Designing a minibinder against the CesT chaperone

A protein surface that mixes oily patches with charges poses a double problem. A binder has to cover the nonpolar parts closely without stranding a charged group away from water. This site on the Tir chaperone protein (CesT) from Chlamydiota is such a surface: leucines and phenylalanines lie across a helix and neighboring strands, among arginines and glutamates. All structures and binding effects here are model predictions, not laboratory results.

The target sequence is: MMDPFAQLLNDLSLLLDTHLSPDKRGACKLNIEDTLHVQLEPDANREKLLFFSFLSEIPPGKFRENVLRDALKTNADLSTPGTLGFSERNNQLVLFANLNFHPLTAKEVLDFLHLFMAKAQAWKQAIATGQTSNLSPETIQKPLSPFDLKP

The starting 92-residue binder is: MKDLTTKELAKIVLSRMIEKYKDYPNLKKELSKILEKIDEIEDYYFISPIMILLAPSSKLSDKEKIEKFEEFLKKKLFDENGEFDINKYKLN

This is the structural model for those sequences.
């Protein structure tokens, strides 16, 4: 039996020289410097790999309006991976993406994850400083080292 | 080249969403209504629905998420006759 998510995590484990496996919910969480978490999981049909990161809680008010307006601007620009959304249940800005499992290699996931995490960190930091209007693709795309990705 | 307005950016994102959900005719219809009237709607009333629909749900299938969002749009943006409730879209 070949579960493509479990196989992908096996292959990623080799690339990262660590152990990754699905948790009890069938997902895998990665931590970046204890400040940013990214969850990888299959979708309901197990055809797509979902990347998901909660960036920050944003309470109702003018600041939320400004952040969501800036996020909409970023979503209109397709130059960086990932889409920003708002989780009404958690009152949080989220970054997410999906990739089809077939064809998908662990190297492709790692390359994508580097870009995804750079965007997530830039947005999380910008929200914390109230400066989301200054985000650009160049400030979002910084390299990540393999040592930044931990189970 | 001019910076795009919030409504111009929303039109771009909505057009992509309408194409993405072309196989869900009720959602497509509701999104098209927003797009058609977007110049009459204050930014506040359409930004959040767009951003909420964009967010994934790991616990609901795409169909279930779409059904819930269709009901959200009907309750928040349209009256019982399916028309925009203009009084909800004006600043208080």
């Amino acid at each position: 039996m070949m579960d493509p998510f479990a196989q992908l995590l096996n292959d990623l484990s080799l690339l990262l020289d660590t152990h990754l496996s699905p948790d009890k919910r069938g997902a895998c969480k990665l931590n970046i410097e204890d400040t940013l978490h990214v969850q990888l999981e299959p979708d309901a049909n197990r055809e797509k790999l979902l990347f998901f990161s909660f960036l920050s809680e944003i309470p109702p008010g003018k600041f939320r309006e400004n952040v969501l307006r800036d996020a909409l601007k970023t979503n209109a620009d397709l130059s960086t991976p990932g889409t920003l959304g708002f989780s009404e249940r958690n009152n949080q800005l989220v970054l997410f993406a999906n990739l089809n499992f077939h064809p998908l290699t662990a190297k492709e996931v790692l390359d994508f994850l580097h870009l995804f995490m750079a965007k997530a960190q830039a947005w999380k930091q910008a929200i914390a400083t109230g400066q989301t209007s200054n985000l650009s693709p160049e400030t979002i795309q910084k390299p990540l080292s393999p040592f930044d990705l931990k189970p | 080249m001019k910076d795009l307005t919030t409504k111009e950016l929303a039109k771009i994102v909505l057009s992509r969403m309408i194409e993405k959900y072309k196989d869900y005719p009720n959602l497509k219809k509701e999104l098209s209504k927003i797009l058609e009237k977007i110049d009459e709607i204050e930014d506040y009333y359409f930004i959040s629905p767009i951003m909420i629909l964009l967010a994934p749900s790991s616990k609901l299938s795409d169909k279930e998420k779409i059904e819930k969002f269709e009901e959200f749009l009907k309750k928040k943006l349209f009256d019982e006759n399916g028309e925009f409730d203009i009084n909800k879209y004006k600043l208080n």

Each trial mutates the template, meaning the best design so far, and is compared with it.

What does I52V do in the binder's third helix, where I52 rests against target E88? Predicted binding is greatly reduced, and the model cannot place the binder reliably. Valine is just one carbon smaller, which suggests that isoleucine's full reach matters here.

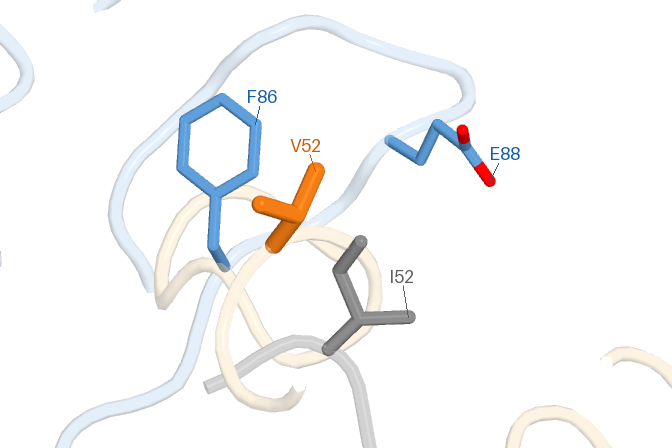
I52V overlaid on the template's pose near target F86 and E88, with the old side chain gray, the new one orange and target residues blue. These views use one predicted model apiece and draw its polar contacts as dashes; a bond that most other predictions lack is treated as absent in the text.

How does I52E fare at that same contact with target E88? Again predicted binding is greatly reduced, with no dependable pose. Glutamate may repel E88, but since valine also fares badly, lost nonpolar packing is the likelier shared cause.

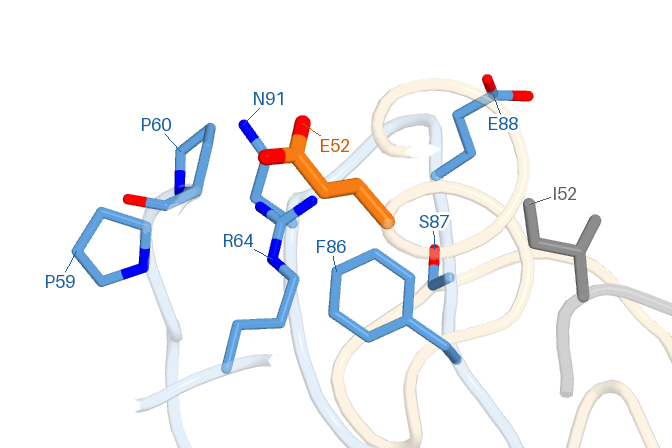
I52E overlaid on the template's pose near target R64, F86 and E88.

What about R16Q in the first helix? Binder R16 hydrogen-bonds to the backbone of target N75 and A76 and leans on A76 and L78. The mutation greatly reduces predicted binding and leaves the pose uncertain. Shorter, neutral glutamine probably cannot reproduce arginine's hold on that backbone.

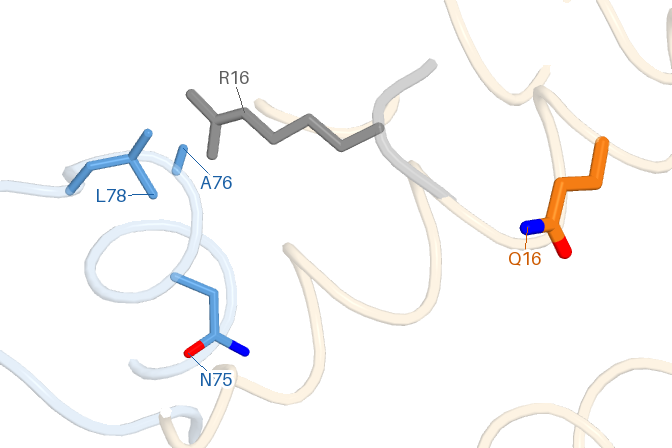
R16Q overlaid on the template's pose beside target N75, A76 and L78.

What happens with L9F, where binder L9 lies against target K73 and A76? Predicted binding is sharply reduced, and no reliable complex emerges. A rigid ring may be too bulky for this spot between helices.

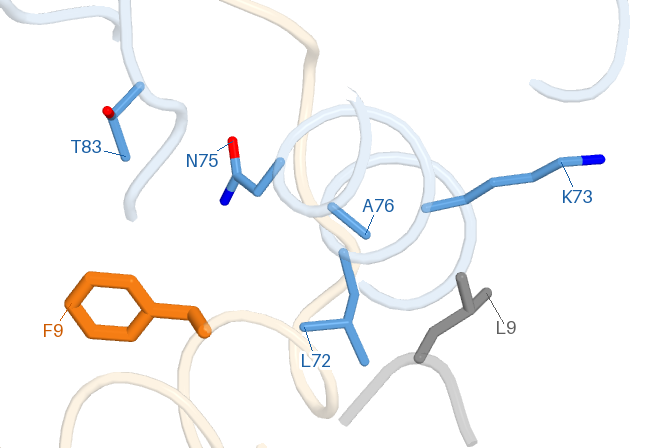
L9F overlaid on the template's pose near target L72, K73 and A76.

How does D43E/M51I play out? Binder D43 only grazes target R69, while M51 contacts L68, A71, L84 and G85 and shares a backbone hydrogen bond with F86. Predicted binding is greatly reduced, without a trustworthy pose. Swapping flexible methionine for branched isoleucine in so enclosed a spot is the natural suspect, though neither mutation is tested alone.

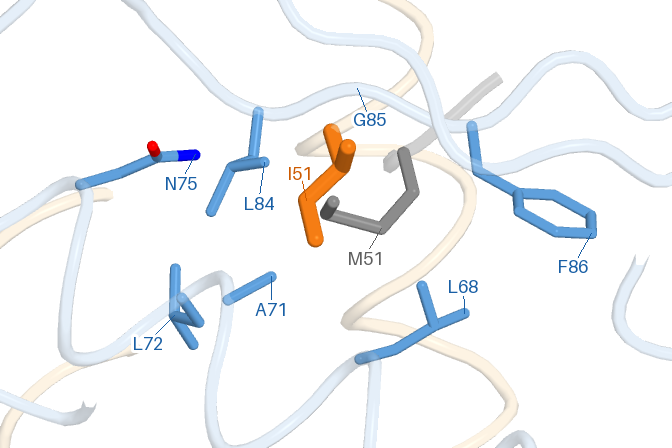
M51I among target L68, A71, L84, G85 and F86.

What follows from V13I, given that binder V13 nestles against target L72, N75 and A76? Predicted binding is reduced, less drastically, and the placement becomes uncertain. The space seems to have little room for another carbon.

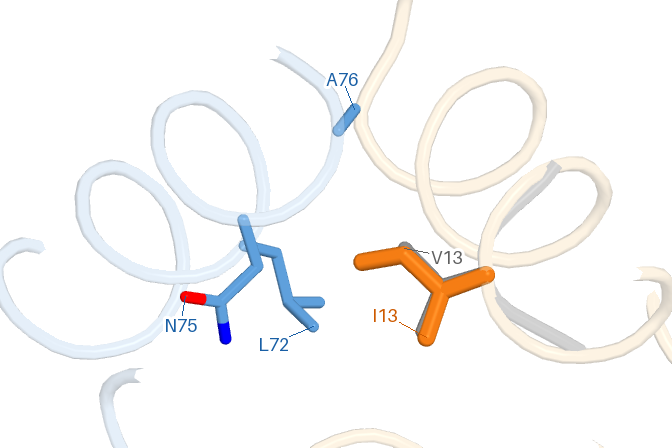
V13I beside target L72, N75 and A76.

And I12A, at a binder residue that just brushes target A76? Here predicted binding is greatly reduced and no pose is convincing. That faint contact hardly explains it, so isoleucine may be supporting the binder's own fold.

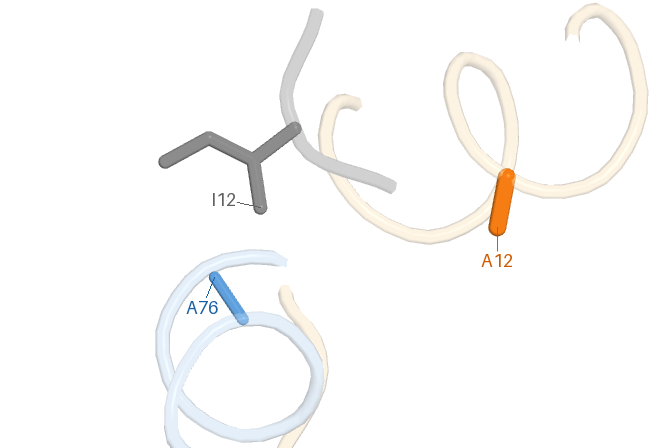
I12A overlaid on the template's pose near target A76.

What does K59R do in the loop after the third helix, where binder K59 sits near the like-charged target R89? Predicted binding is improved, and the mutation enters the template. R59 makes no lasting target contact, but binder S58 now hydrogen-bonds to target E41 and binder F46 meets target L72. The gain may come from a small repositioning that eases repulsion.

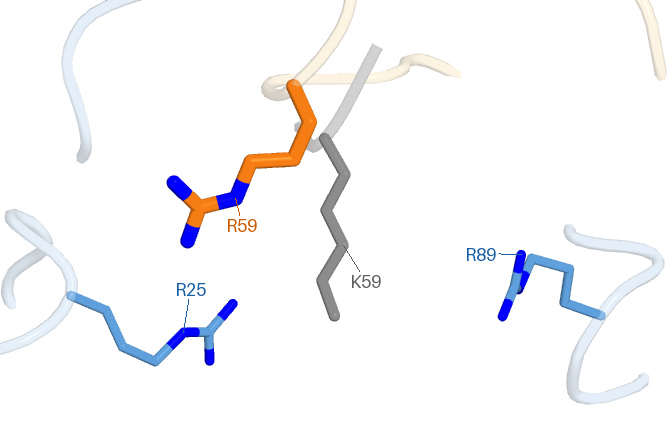
K59R with target R25 and R89.

What comes of L54Q/A55D? Binder L54 touches target T83, and A55 lies against target G85 and F86. The pair greatly reduces predicted binding, and the model finds no secure pose. Adding polar groups side by side against the strands may be costly, but this trial cannot separate them.

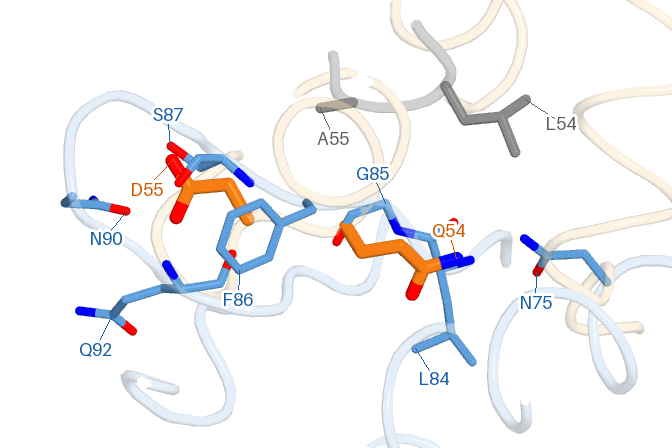
L54Q/A55D overlaid on the template's pose near target N75, G85 and F86.

How does L54Q behave alone, replacing that leucine against target T83? Predicted binding is improved, so Q54 is kept. Glutamine preserves the T83 contact, and its amide plausibly suits this partly polar spot. The previous loss therefore depends on A55D being present.

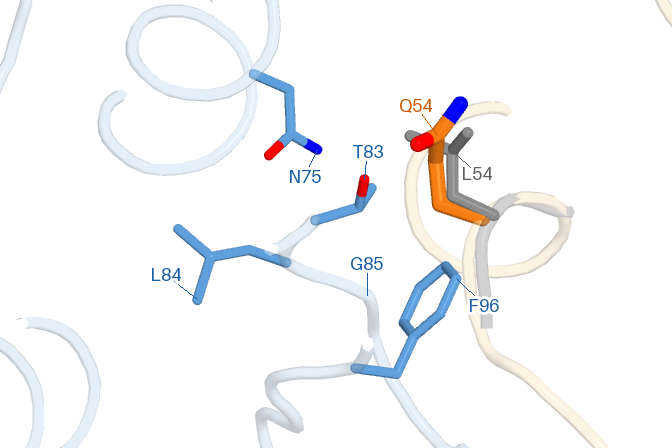
L54Q near target N75, T83 and F96.

What is the effect of E42P/S58R? Binder E42 has no stable target contact, and S58 hydrogen-bonds to target E41. The pair improves predicted binding and both are carried forward. R58 forms a salt bridge with E41 and lies against target F52, while P42 stays off the interface. Binder A10 and I12 settle against the target's helix as F46 loses its contact. The salt bridge is an attractive explanation, but proline could also help by stiffening its loop.

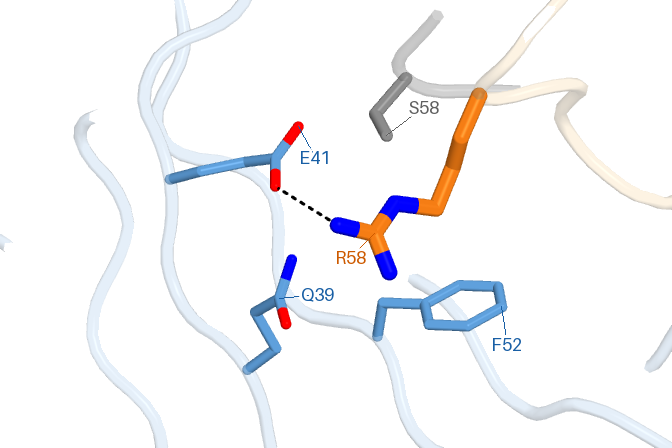
S58R with target Q39, E41 and F52.

What about S48A/I50V, at binder positions that lightly touch target L68 and L72, respectively? Predicted binding is essentially unchanged, and the template stays. Both replacements remain marginal contacts, which probably explains the indifference.

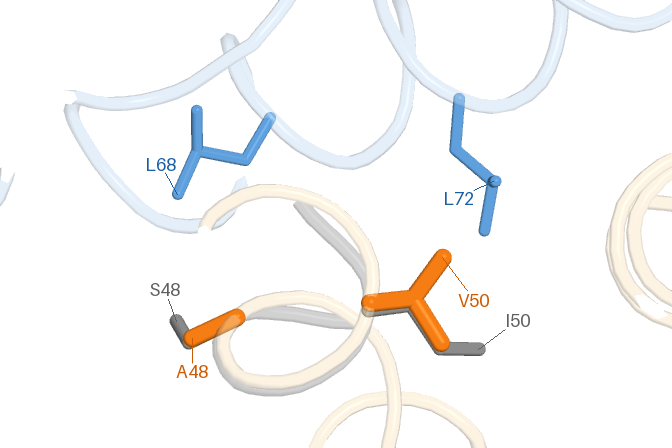
S48A/I50V near target L68 and L72.

What does S48E make of that light contact with target L68? It leaves predicted binding about unchanged and is not adopted. Binder E48 does rest on L68 and form a salt bridge with target R64, but the cost of shedding water may offset the attraction.

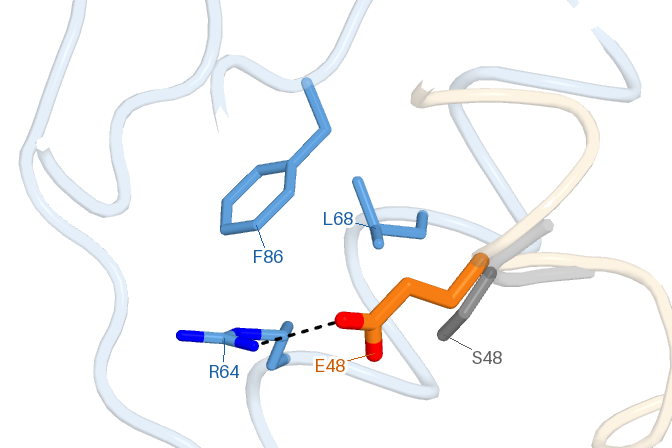
S48E with target R64, L68 and F86.

How does S48E/I66V fare, pairing that mutation beside target L68 with one at binder I66, which has no persistent target contact? Predicted binding is improved, and both join the template. E48 again meets L68 and R64, though it sits near the like-charged target E88, and binder Q54 gains a hydrogen bond to target N75. V66 stays off the interface. Since S48E alone is neutral, I66V may act through the binder's fourth helix, by itself or together with E48.

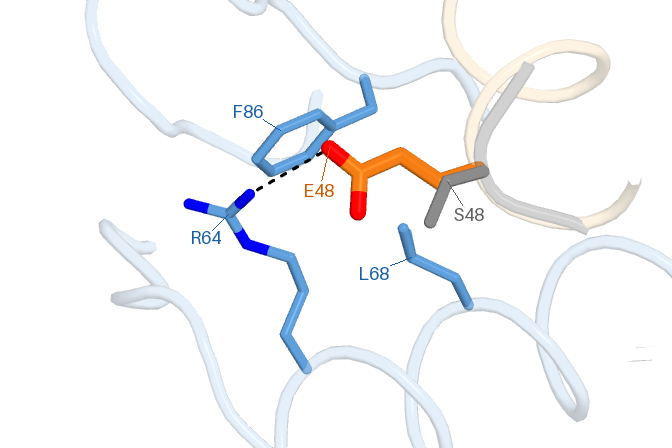
S48E, from the S48E/I66V variant, with target R64, L68 and F86.

What does A55D do on this template, where binder A55 sits against target G85? Predicted binding is roughly unchanged, so alanine stays. D55 only skims the strands around G85 and F96, while binder R59 gains a salt bridge with target E41. Aspartate's earlier harm seems to depend on context, and the R58 added since may help accommodate it.

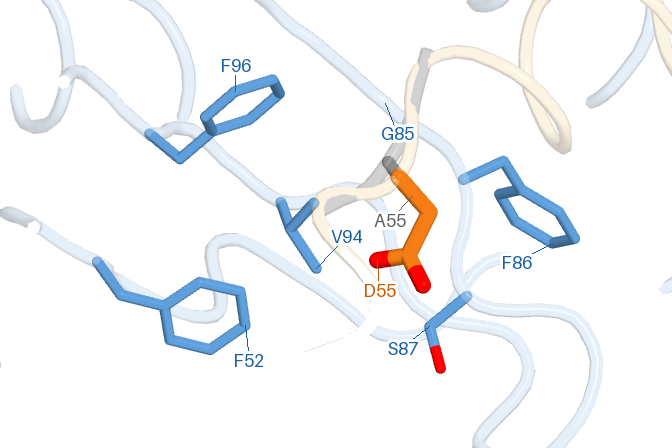
A55D near target F52, G85, F86 and F96.

What happens with R59D, a charge reversal where binder R59 grazes target R25? Predicted binding is reduced, and R59 is retained. D59 forms salt bridges with target R25 and R89, yet binder R58 ends up near the like-charged R25. Exposed bridges may be worth too little to pay for that rearrangement.

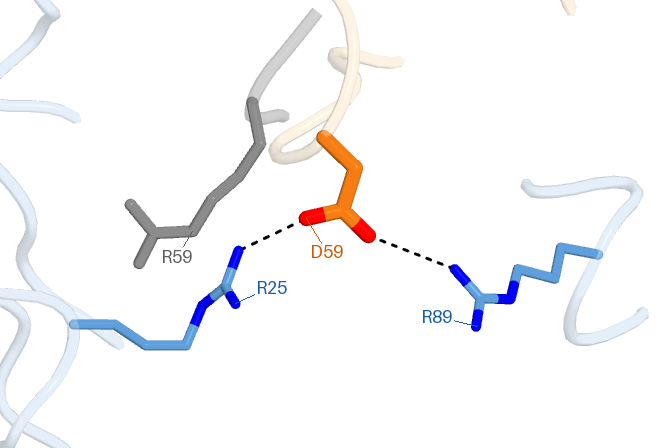
R59D with target R25 and R89, the previous binder overlaid on the new pose.

And A55D/I86Y, changing the alanine against target G85 and a binder isoleucine with no regular target contact? Predicted binding is about unchanged, and neither is kept. D55 again skims the strands, binder R59 pairs with target E41, and Y86 stays off the interface. Tyrosine appears to add little to A55D alone.

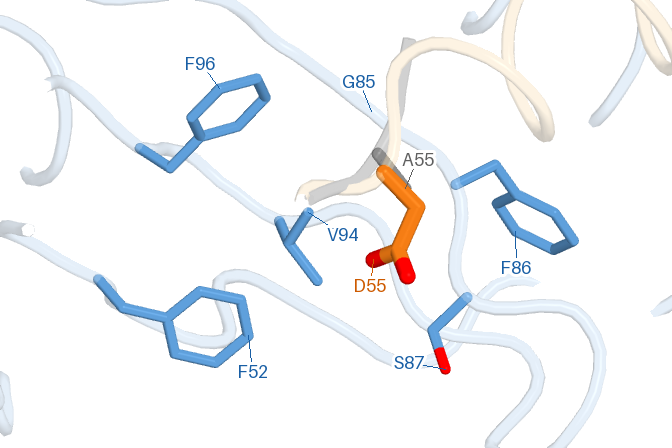
A55D, from the A55D/I86Y variant, near target F52, G85 and F86.

The best design overall carries E42P/S48E/L54Q/S58R/K59R/I66V. Its predicted binding is greatly improved over the start, and its modelled interface is confident.

Its sequence is: MKDLTTKELAKIVLSRMIEKYKDYPNLKKELSKILEKIDEIPDYYFIEPIMILQAPSRRLSDKEKVEKFEEFLKKKLFDENGEFDINKYKLN

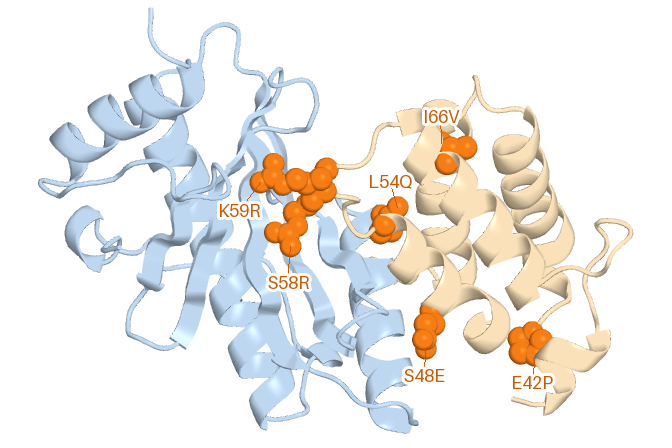
The final complex, with the target pale blue, the binder pale orange and the mutated side chains as orange spheres.

What does this target want? The predictions favor a closely fitted nonpolar center. On the binder's first helix, that means leucine at 9, isoleucine at 12 and valine at 13 around target L72 to A76, with arginine at 16 holding the target backbone. On the third helix, I47 covers target L68 and R69, M51 fits between the target's helix and strands, and I52 meets target F86 and E88. Binder A55 and P56 continue the cover across the strands.

Around that center, the predictions favor glutamine at binder position 54 near target T83 and N75, and arginine at 59. They also favor arginine at 58 facing target E41 and glutamate at 48 facing target R64, though these gains come only alongside E42P and I66V, respectively. The changes to avoid are extra bulk at 9 or 13, shorter side chains at 12, 16 or 52, acids at 52 or 59, and probably branching at 51. Aspartate at 55 is tolerated at best, and a new salt bridge alone is no guarantee of better predicted binding.